Scientist: The target is the small ribosomal subunit protein mS41 SAM domain-containing protein from Pentapetalae.

Target sequence: MILVGAVKVGIPEFLNGIGKGVEQHAEKLESEFGDFQKLLVARTLKLKRLGLKCQERKMILKYAHKYRLGLWRPRAEPLKS

Starting minibinder: MEFSEEEFERLLEFARKVFREYMKRRGLSLDKEERFIYYVEEWYLKYHFEFDDEEDVESMIEEFLQ

Here is the predicted structure of the unmutated complex.
Amino acid sequence: MILVGAVKVGIPEFLNGIGKGVEQHAEKLESEFGDFQKLLVARTLKLKRLGLKCQERKMILKYAHKYRLGLWRPRAEPLKS
Amino acid sequence: MEFSEEEFERLLEFARKVFREYMKRRGLSLDKEERFIYYVEEWYLKYHFEFDDEEDVESMIEEFLQ
């Protein structure tokens, strides 16, 4: 079953939607933040302490901003059968 | 996320200092300085992007000059 328009977005889905290498941090960011809402308001220097590079931090903050404004959503992945 | 005018000004002054040294070291013109500062301002004000060392600013400069 594929959910369209009602896809739940978590940290992995958010990062995969951005791509550009930030998806590699999905497990770490899930462990450290636990909640997607907390990642959406994360400070850049916390992300730096977790090992994310400058450009990765910029992408996360940029897309967090767009997500909060409803200007962008990650692409939903179909369920595998 | 609370705005501090003092932090904002210190961040911009630091970015400007790193930009000038970066360009001077490479023999490059400073004619793009104000456009770079505007780019840093946008990232800070719009996206709340903060930085605390020269390496971060240099990464921003390299992207900006692309």

Every structure and outcome here is a model's prediction, with nothing measured in an assay.

How does mutating the binder with Met60→Phe + Glu63→Asp change binding?

Colleague: Predicted binding stays about the same, so neither mutation is kept. In the binder's third helix, Met60 only grazes target Cys54 and Gln55, whereas phenylalanine rests against Cys54 and Lys58. The shorter Asp63 preserves the salt bridge to target Lys58 and adds contact with Gln55, without a clear benefit.

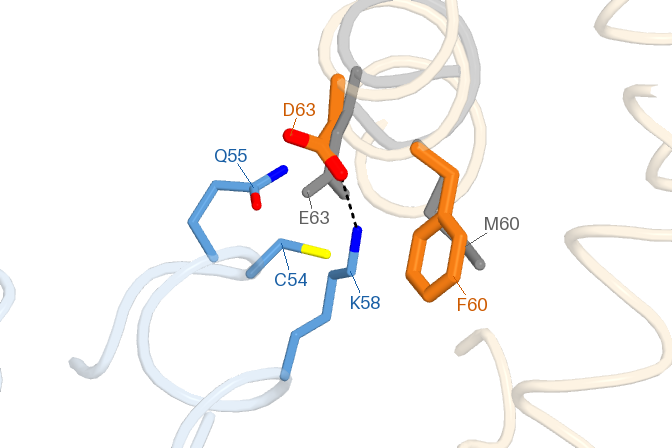
Met60→Phe and Glu63→Asp, with old side chains gray and new ones orange, beside target Cys54, Gln55 and Lys58 in blue. These views use one predicted model apiece and draw its polar contacts as dashes; the description keeps to bonds found in a majority of the models.

Scientist: Does Met1→Arg + Glu50→Thr + Asp52→Ala + Asp56→Arg undermine what the parent sequence does well?

Colleague: Yes, severely, and no reliable complex is predicted. In the parent sequence, Met1 and Glu50 meet target Arg43, Asp52 pairs with target Lys48, and Asp56 with target Lys48 and Arg57. Removing acids and adding arginines probably turns attraction to this positive patch into repulsion.

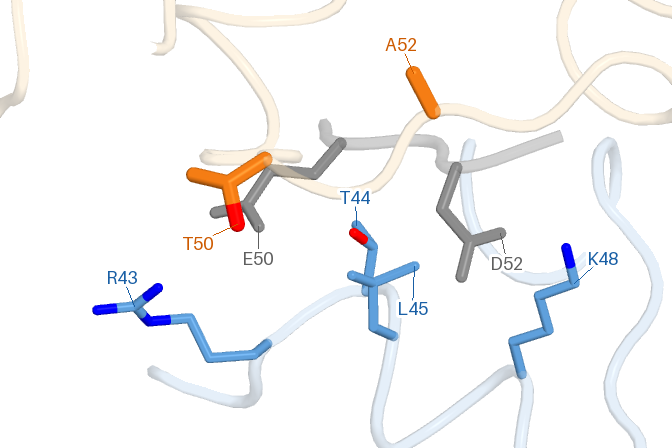
Glu50→Thr and Asp52→Ala, overlaid on the parent pose near target Arg43, Thr44, Leu45 and Lys48.

Scientist: True or false: Leu11→Gln + Glu21→Arg + Lys46→Gly + Glu63→Asp would cost some binding.

Colleague: True, much of the predicted binding is lost, and the candidate's placement is uncertain. Binder Leu11 and Glu21 have no lasting target contact, and Asp63 keeps the charge facing target Lys58. Binder Lys46 lies against target His65 and shares a backbone hydrogen bond with it. Glycine might loosen that contact and the second helix.

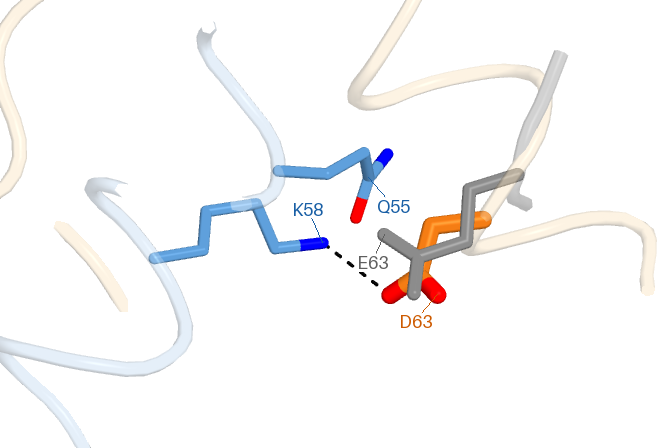
Glu63→Asp beside target Gln55 and Lys58.

Scientist: Is Met1→Gln + Phe49→Trp + Phe51→Arg + Asp56→Gln harmful or helpful to the complex?

Colleague: Very harmful in the model, which finds no dependable pose. The binder's loop residue Phe49 normally nestles among target Thr44, Cys54, Arg57, Lys58 and Leu61, where tryptophan may be too bulky. Neutralizing binder Asp56 and adding Arg51 could also weaken attraction to this basic surface.

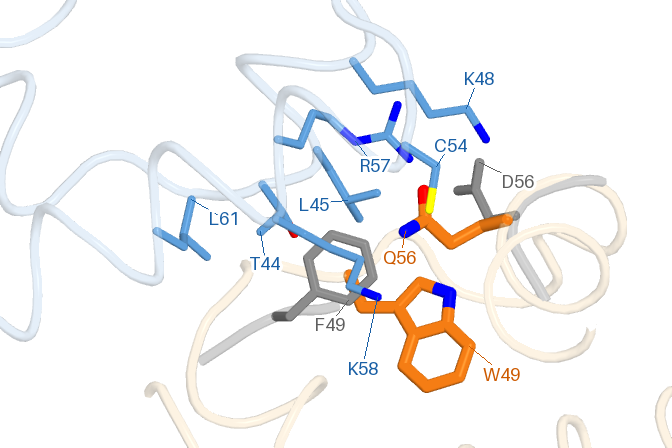
Phe49→Trp and Asp56→Gln, overlaid on the parent pose near target Lys48, Cys54, Arg57, Lys58 and Leu61.

Scientist: Briefly, what does Met1→Gln + Met60→Phe do to binding?

Colleague: It leaves expected binding roughly as is, and the parent sequence stands. Binder Phe60 again meets target Cys54 and Lys58, while Gln1 largely gives up methionine's contact with target Arg43. The effects may cancel, or both may be small.

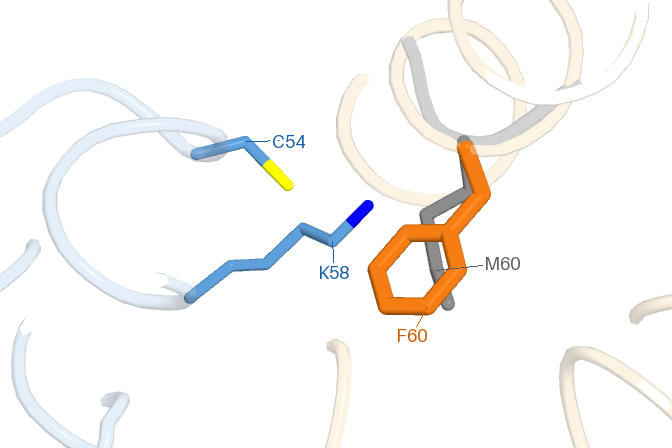
Met60→Phe beside target Cys54 and Lys58.

Scientist: Does Tyr47→Ser + Glu63→Asp weaken the parent sequence's hold?

Colleague: Yes, the predicted hold is far weaker, with no convincing arrangement. Tyr47, on the binder's second helix, lies against target Lys62 and His65, a surface serine is probably too small to cover. Since Asp63 is tolerated in the first candidate, the missing ring is the likelier cause.

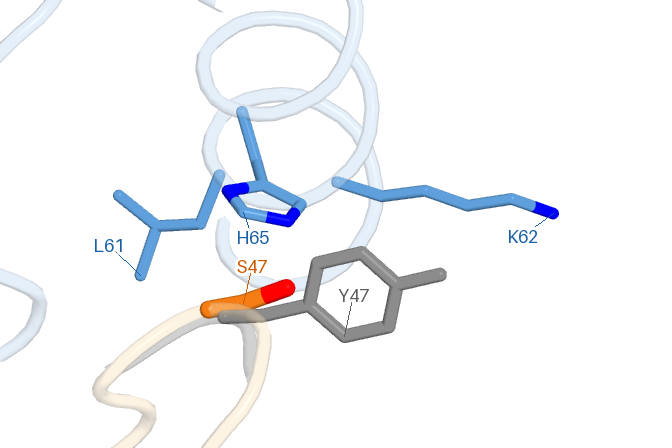
Tyr47→Ser beside target Leu61, Lys62 and His65.

Scientist: True or false: Glu2→Pro + Glu5→Phe + Asp31→Gly + Met60→Phe would sacrifice binding.

Colleague: False; it gains predicted binding and becomes the parent sequence. Phe60 settles against target Cys54 and Lys58, although binder Lys46 loses its hydrogen bond to target His65. The other mutated positions make no sustained target contact. Earlier Phe60 candidates only keep pace, so the contacts alone don't explain this gain.

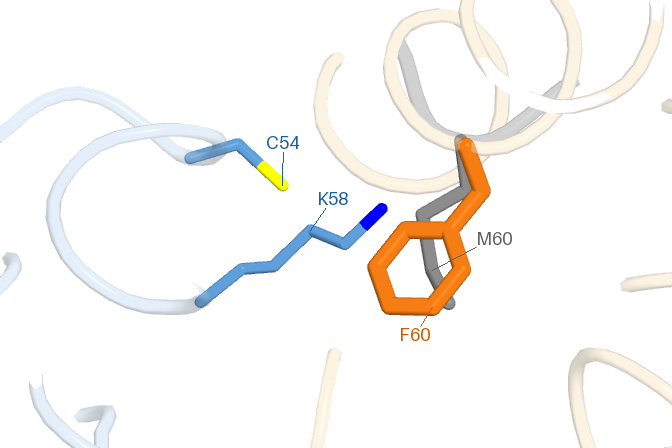
Met60→Phe next to target Cys54 and Lys58.

Scientist: Does Tyr47→Arg + His48→Arg + Phe60→Ser + Glu63→Ile help or harm the complex?

Colleague: It does great harm to modelled binding. Arg47 only brushes target Leu61 and Lys62, and Arg48 hardly reaches the target. Ser60 trades ring packing for a hydrogen bond to target Lys58, while Ile63 touches target Gln55 but forfeits the Lys58 salt bridge. New hydrogen bonds from binder Glu50 to target Thr44 apparently cannot compensate.

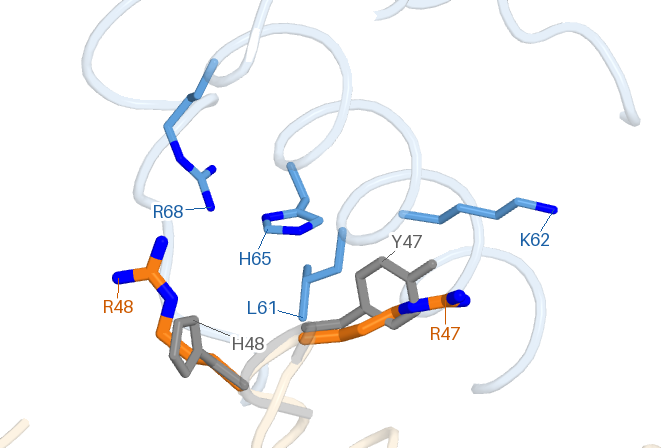
Tyr47→Arg and His48→Arg beside target Leu61, Lys62, His65 and Arg68.

Scientist: How does Met1→Ala + Glu50→Gln + Asp52→Met + Asp56→Met affect binding?

Colleague: It sharply erodes predicted binding, leaving no trustworthy pose. The replaced acids pair with target Arg43, Lys48 and Arg57, and neutral side chains cannot form those salt bridges. This suggests that losing the acids is costly even without added positive charge, though Met1 changes too.

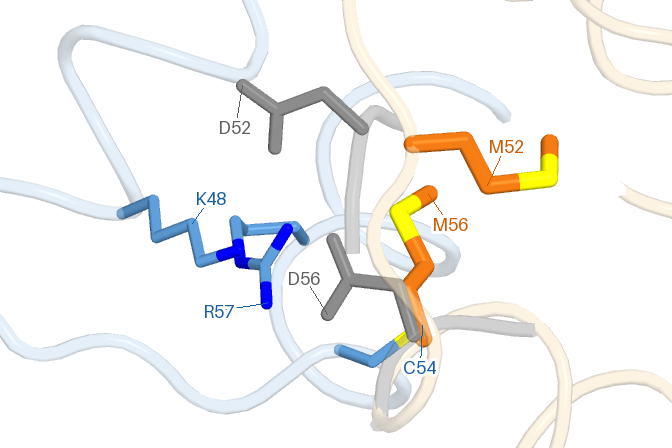
Asp52→Met and Asp56→Met, overlaid on the parent pose near target Lys48, Cys54 and Arg57.

Scientist: Does Leu12→Met + Glu63→Asp undermine the parent sequence?

Colleague: No, it builds on its predicted binding, and both mutations carry forward. Asp63 keeps the bridge to target Lys58 and also meets Gln55, while binder Lys46 regains its hydrogen bond to target His65. Position 12, in the binder's first helix, has no regular target contact. Neither mutation can take sole credit.

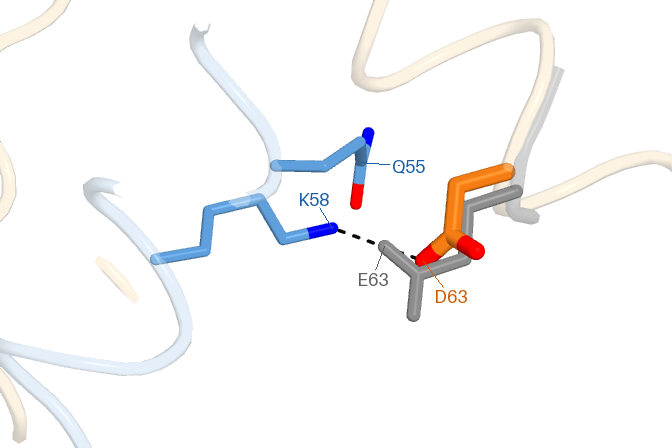
Glu63→Asp next to target Gln55 and Lys58.

Scientist: True or false: Leu11→Gln + Glu21→Arg + Leu30→Glu + His48→Gly would cost the binder some grip.

Colleague: False; computed binding improves, making this the parent sequence. Binder His48 skims target Leu61 and Arg68, glycine skims only Leu61, and the other positions make no persistent contact, so the interface offers no clear explanation. Gln11 and Arg21 being tolerated here points toward Lys46→Gly in the third candidate's loss, although the parent sequences differ.

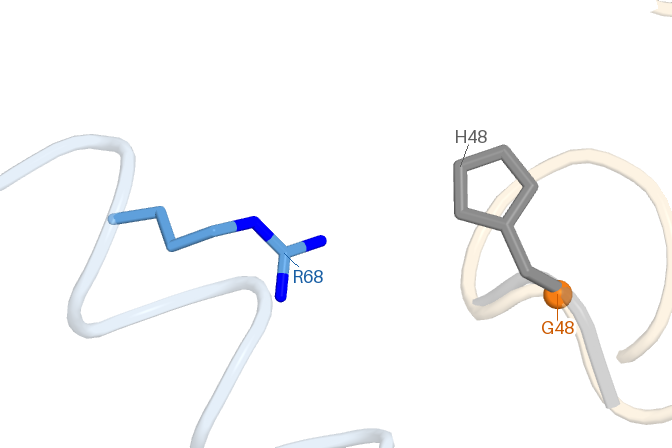
His48→Gly beside target Arg68.

Scientist: Is Tyr47→Ser + Phe60→Gln helpful or harmful?

Colleague: Strongly harmful, by prediction. Ser47 touches target Leu61 instead of Lys62 and His65, and binder Lys46 no longer rests on that histidine. Gln60 lies against target Lys58 and hydrogen-bonds to it, but leaves Cys54. Polar replacements seem a poor exchange for these broad rings.

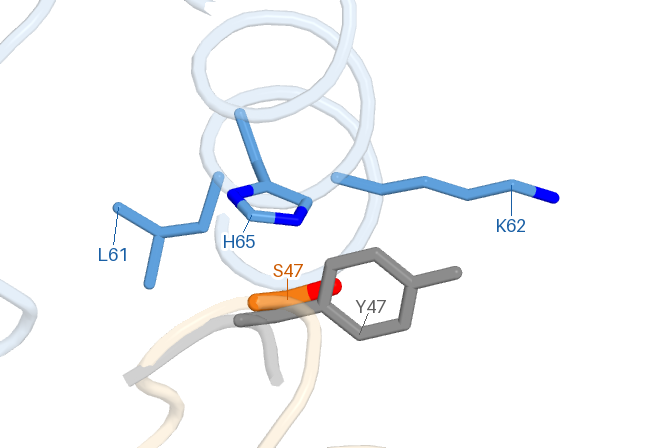
Tyr47→Ser next to target Leu61, Lys62 and His65.

Scientist: How does Asp52→Gly + Asp53→Thr + Ser59→Trp + Asp63→Tyr change binding?

Colleague: Expected binding falls steeply, and the model cannot place the candidate with confidence. The aspartates that pair with target Lys48 and Lys58 are replaced by neutral residues. Binder Ser59 fits against target Cys54 and hydrogen-bonds to Gln55, so tryptophan may also crowd that spot.

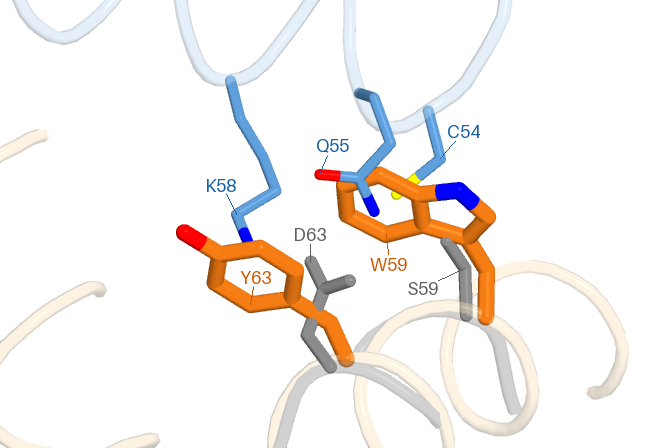
Ser59→Trp and Asp63→Tyr, overlaid on the parent pose near target Cys54, Gln55 and Lys58.

Scientist: Does Trp43→Val + Phe49→Ala + Glu50→Asn + Asp56→Tyr undercut the parent sequence?

Colleague: Yes, heavily, with no credible complex predicted. Binder Trp43 covers target Lys58 and Lys62, and binder Phe49 fills the neighboring site by target Leu61. Smaller side chains probably leave those surfaces bare, while the other mutations remove partners for target Arg43, Lys48 and Arg57.

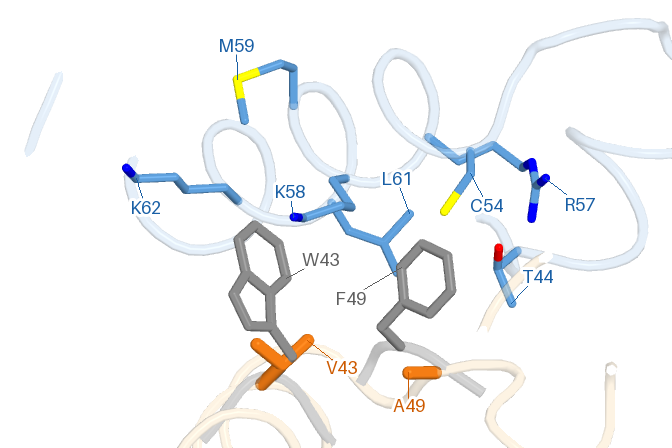
Trp43→Val and Phe49→Ala, overlaid on the parent pose near target Cys54, Arg57, Lys58, Leu61 and Lys62.

Scientist: True or false: Trp43→Glu + Tyr47→Asp + Glu55→Asp + Asp56→Trp would reduce binding.

Colleague: True, the predicted loss is large and the pose unresolved. Acids might seem suited to target Lys58 and Lys62, but lysines also have long hydrocarbon stems, which the binder's rings probably cover better. Binder Glu55 scarcely meets the target, whereas replacing Asp56 removes salt bridges, so the causes cannot be separated.

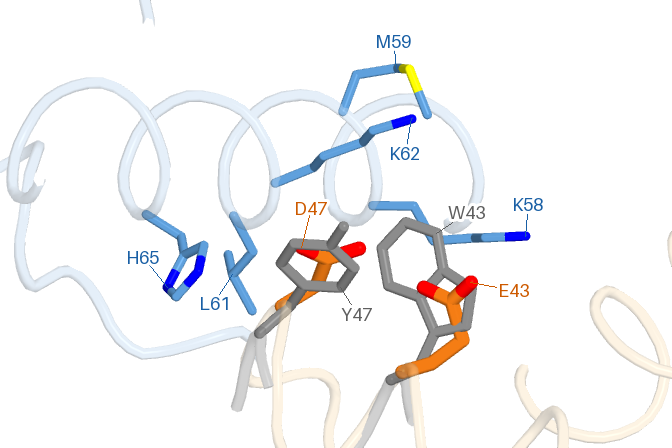
Trp43→Glu and Tyr47→Asp, overlaid on the parent pose near target Lys58, Lys62 and His65.

Scientist: Would Met1→Asp + Trp43→Tyr + Phe49→Val + Asp56→Gln harm or help the complex?

Colleague: It is predicted to harm it greatly, and no firm placement emerges. Binder Tyr43 stays aromatic but is smaller, Val49 may underfill phenylalanine's site, and Gln56 lacks the charge for target Lys48 and Arg57. Any attraction between binder Asp1 and target Arg43 appears insufficient.

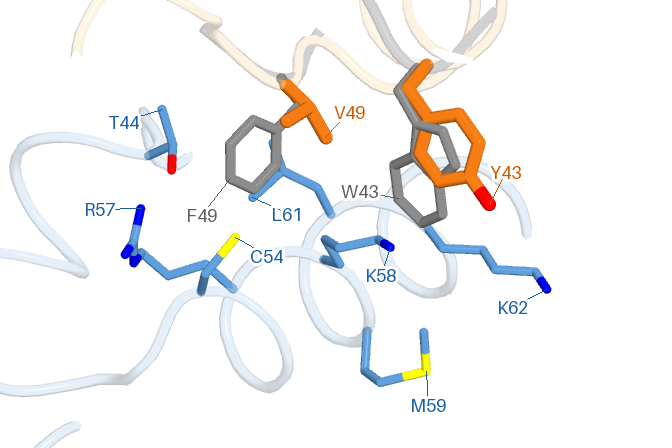
Trp43→Tyr and Phe49→Val, overlaid on the parent pose near target Cys54, Arg57, Lys58, Leu61 and Lys62.

Scientist: Which design comes out best overall?

Colleague: The one carrying Glu2→Pro + Glu5→Phe + Leu11→Gln + Leu12→Met + Glu21→Arg + Leu30→Glu + Asp31→Gly + His48→Gly + Met60→Phe + Glu63→Asp. Its predicted binding is far better than the starting design's, and its interface is modelled with confidence.

Final sequence: MPFSFEEFERQMEFARKVFRRYMKRRGLSEGKEERFIYYVEEWYLKYGFEFDDEEDVESFIEDFLQ

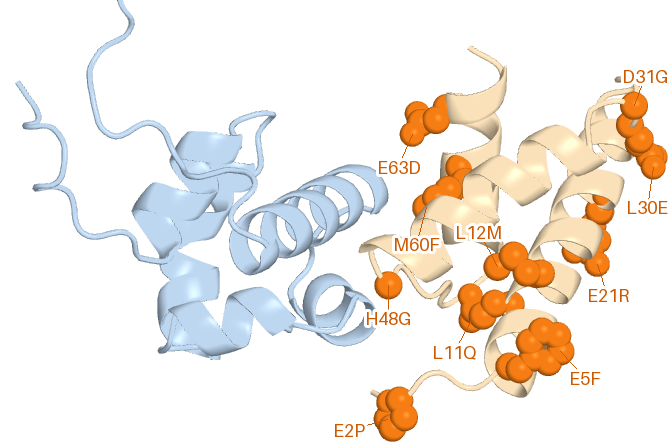
The whole final complex, with the target pale blue, the binder pale orange and side chains that differ from the start as orange spheres.

Scientist: What does this target want from a binder?

Colleague: The predictions favor aromatic packing flanked by acids. Binder Trp43, Tyr47, Phe49 and Phe60 cover the target helix running through Cys54, Lys58, Leu61, Lys62 and His65. Among the binder's acids, Glu50 pairs with target Arg43, Asp52 and Asp53 with target Lys48, Asp56 with target Lys48 and Arg57, and Asp63 with target Lys58. The favored designs also keep Tyr39 by target Lys58, Lys46 by target His65, and the small, polar Ser59 by target Gln55.

Mutations come in groups, so individual roles remain inferences, and every gain includes changes away from the interface. The predictions favor varying those outlying positions while avoiding small or charged replacements for the rings, neutral or positive replacements for the pairing acids, and possibly extra bulk at binder positions 49 and 59.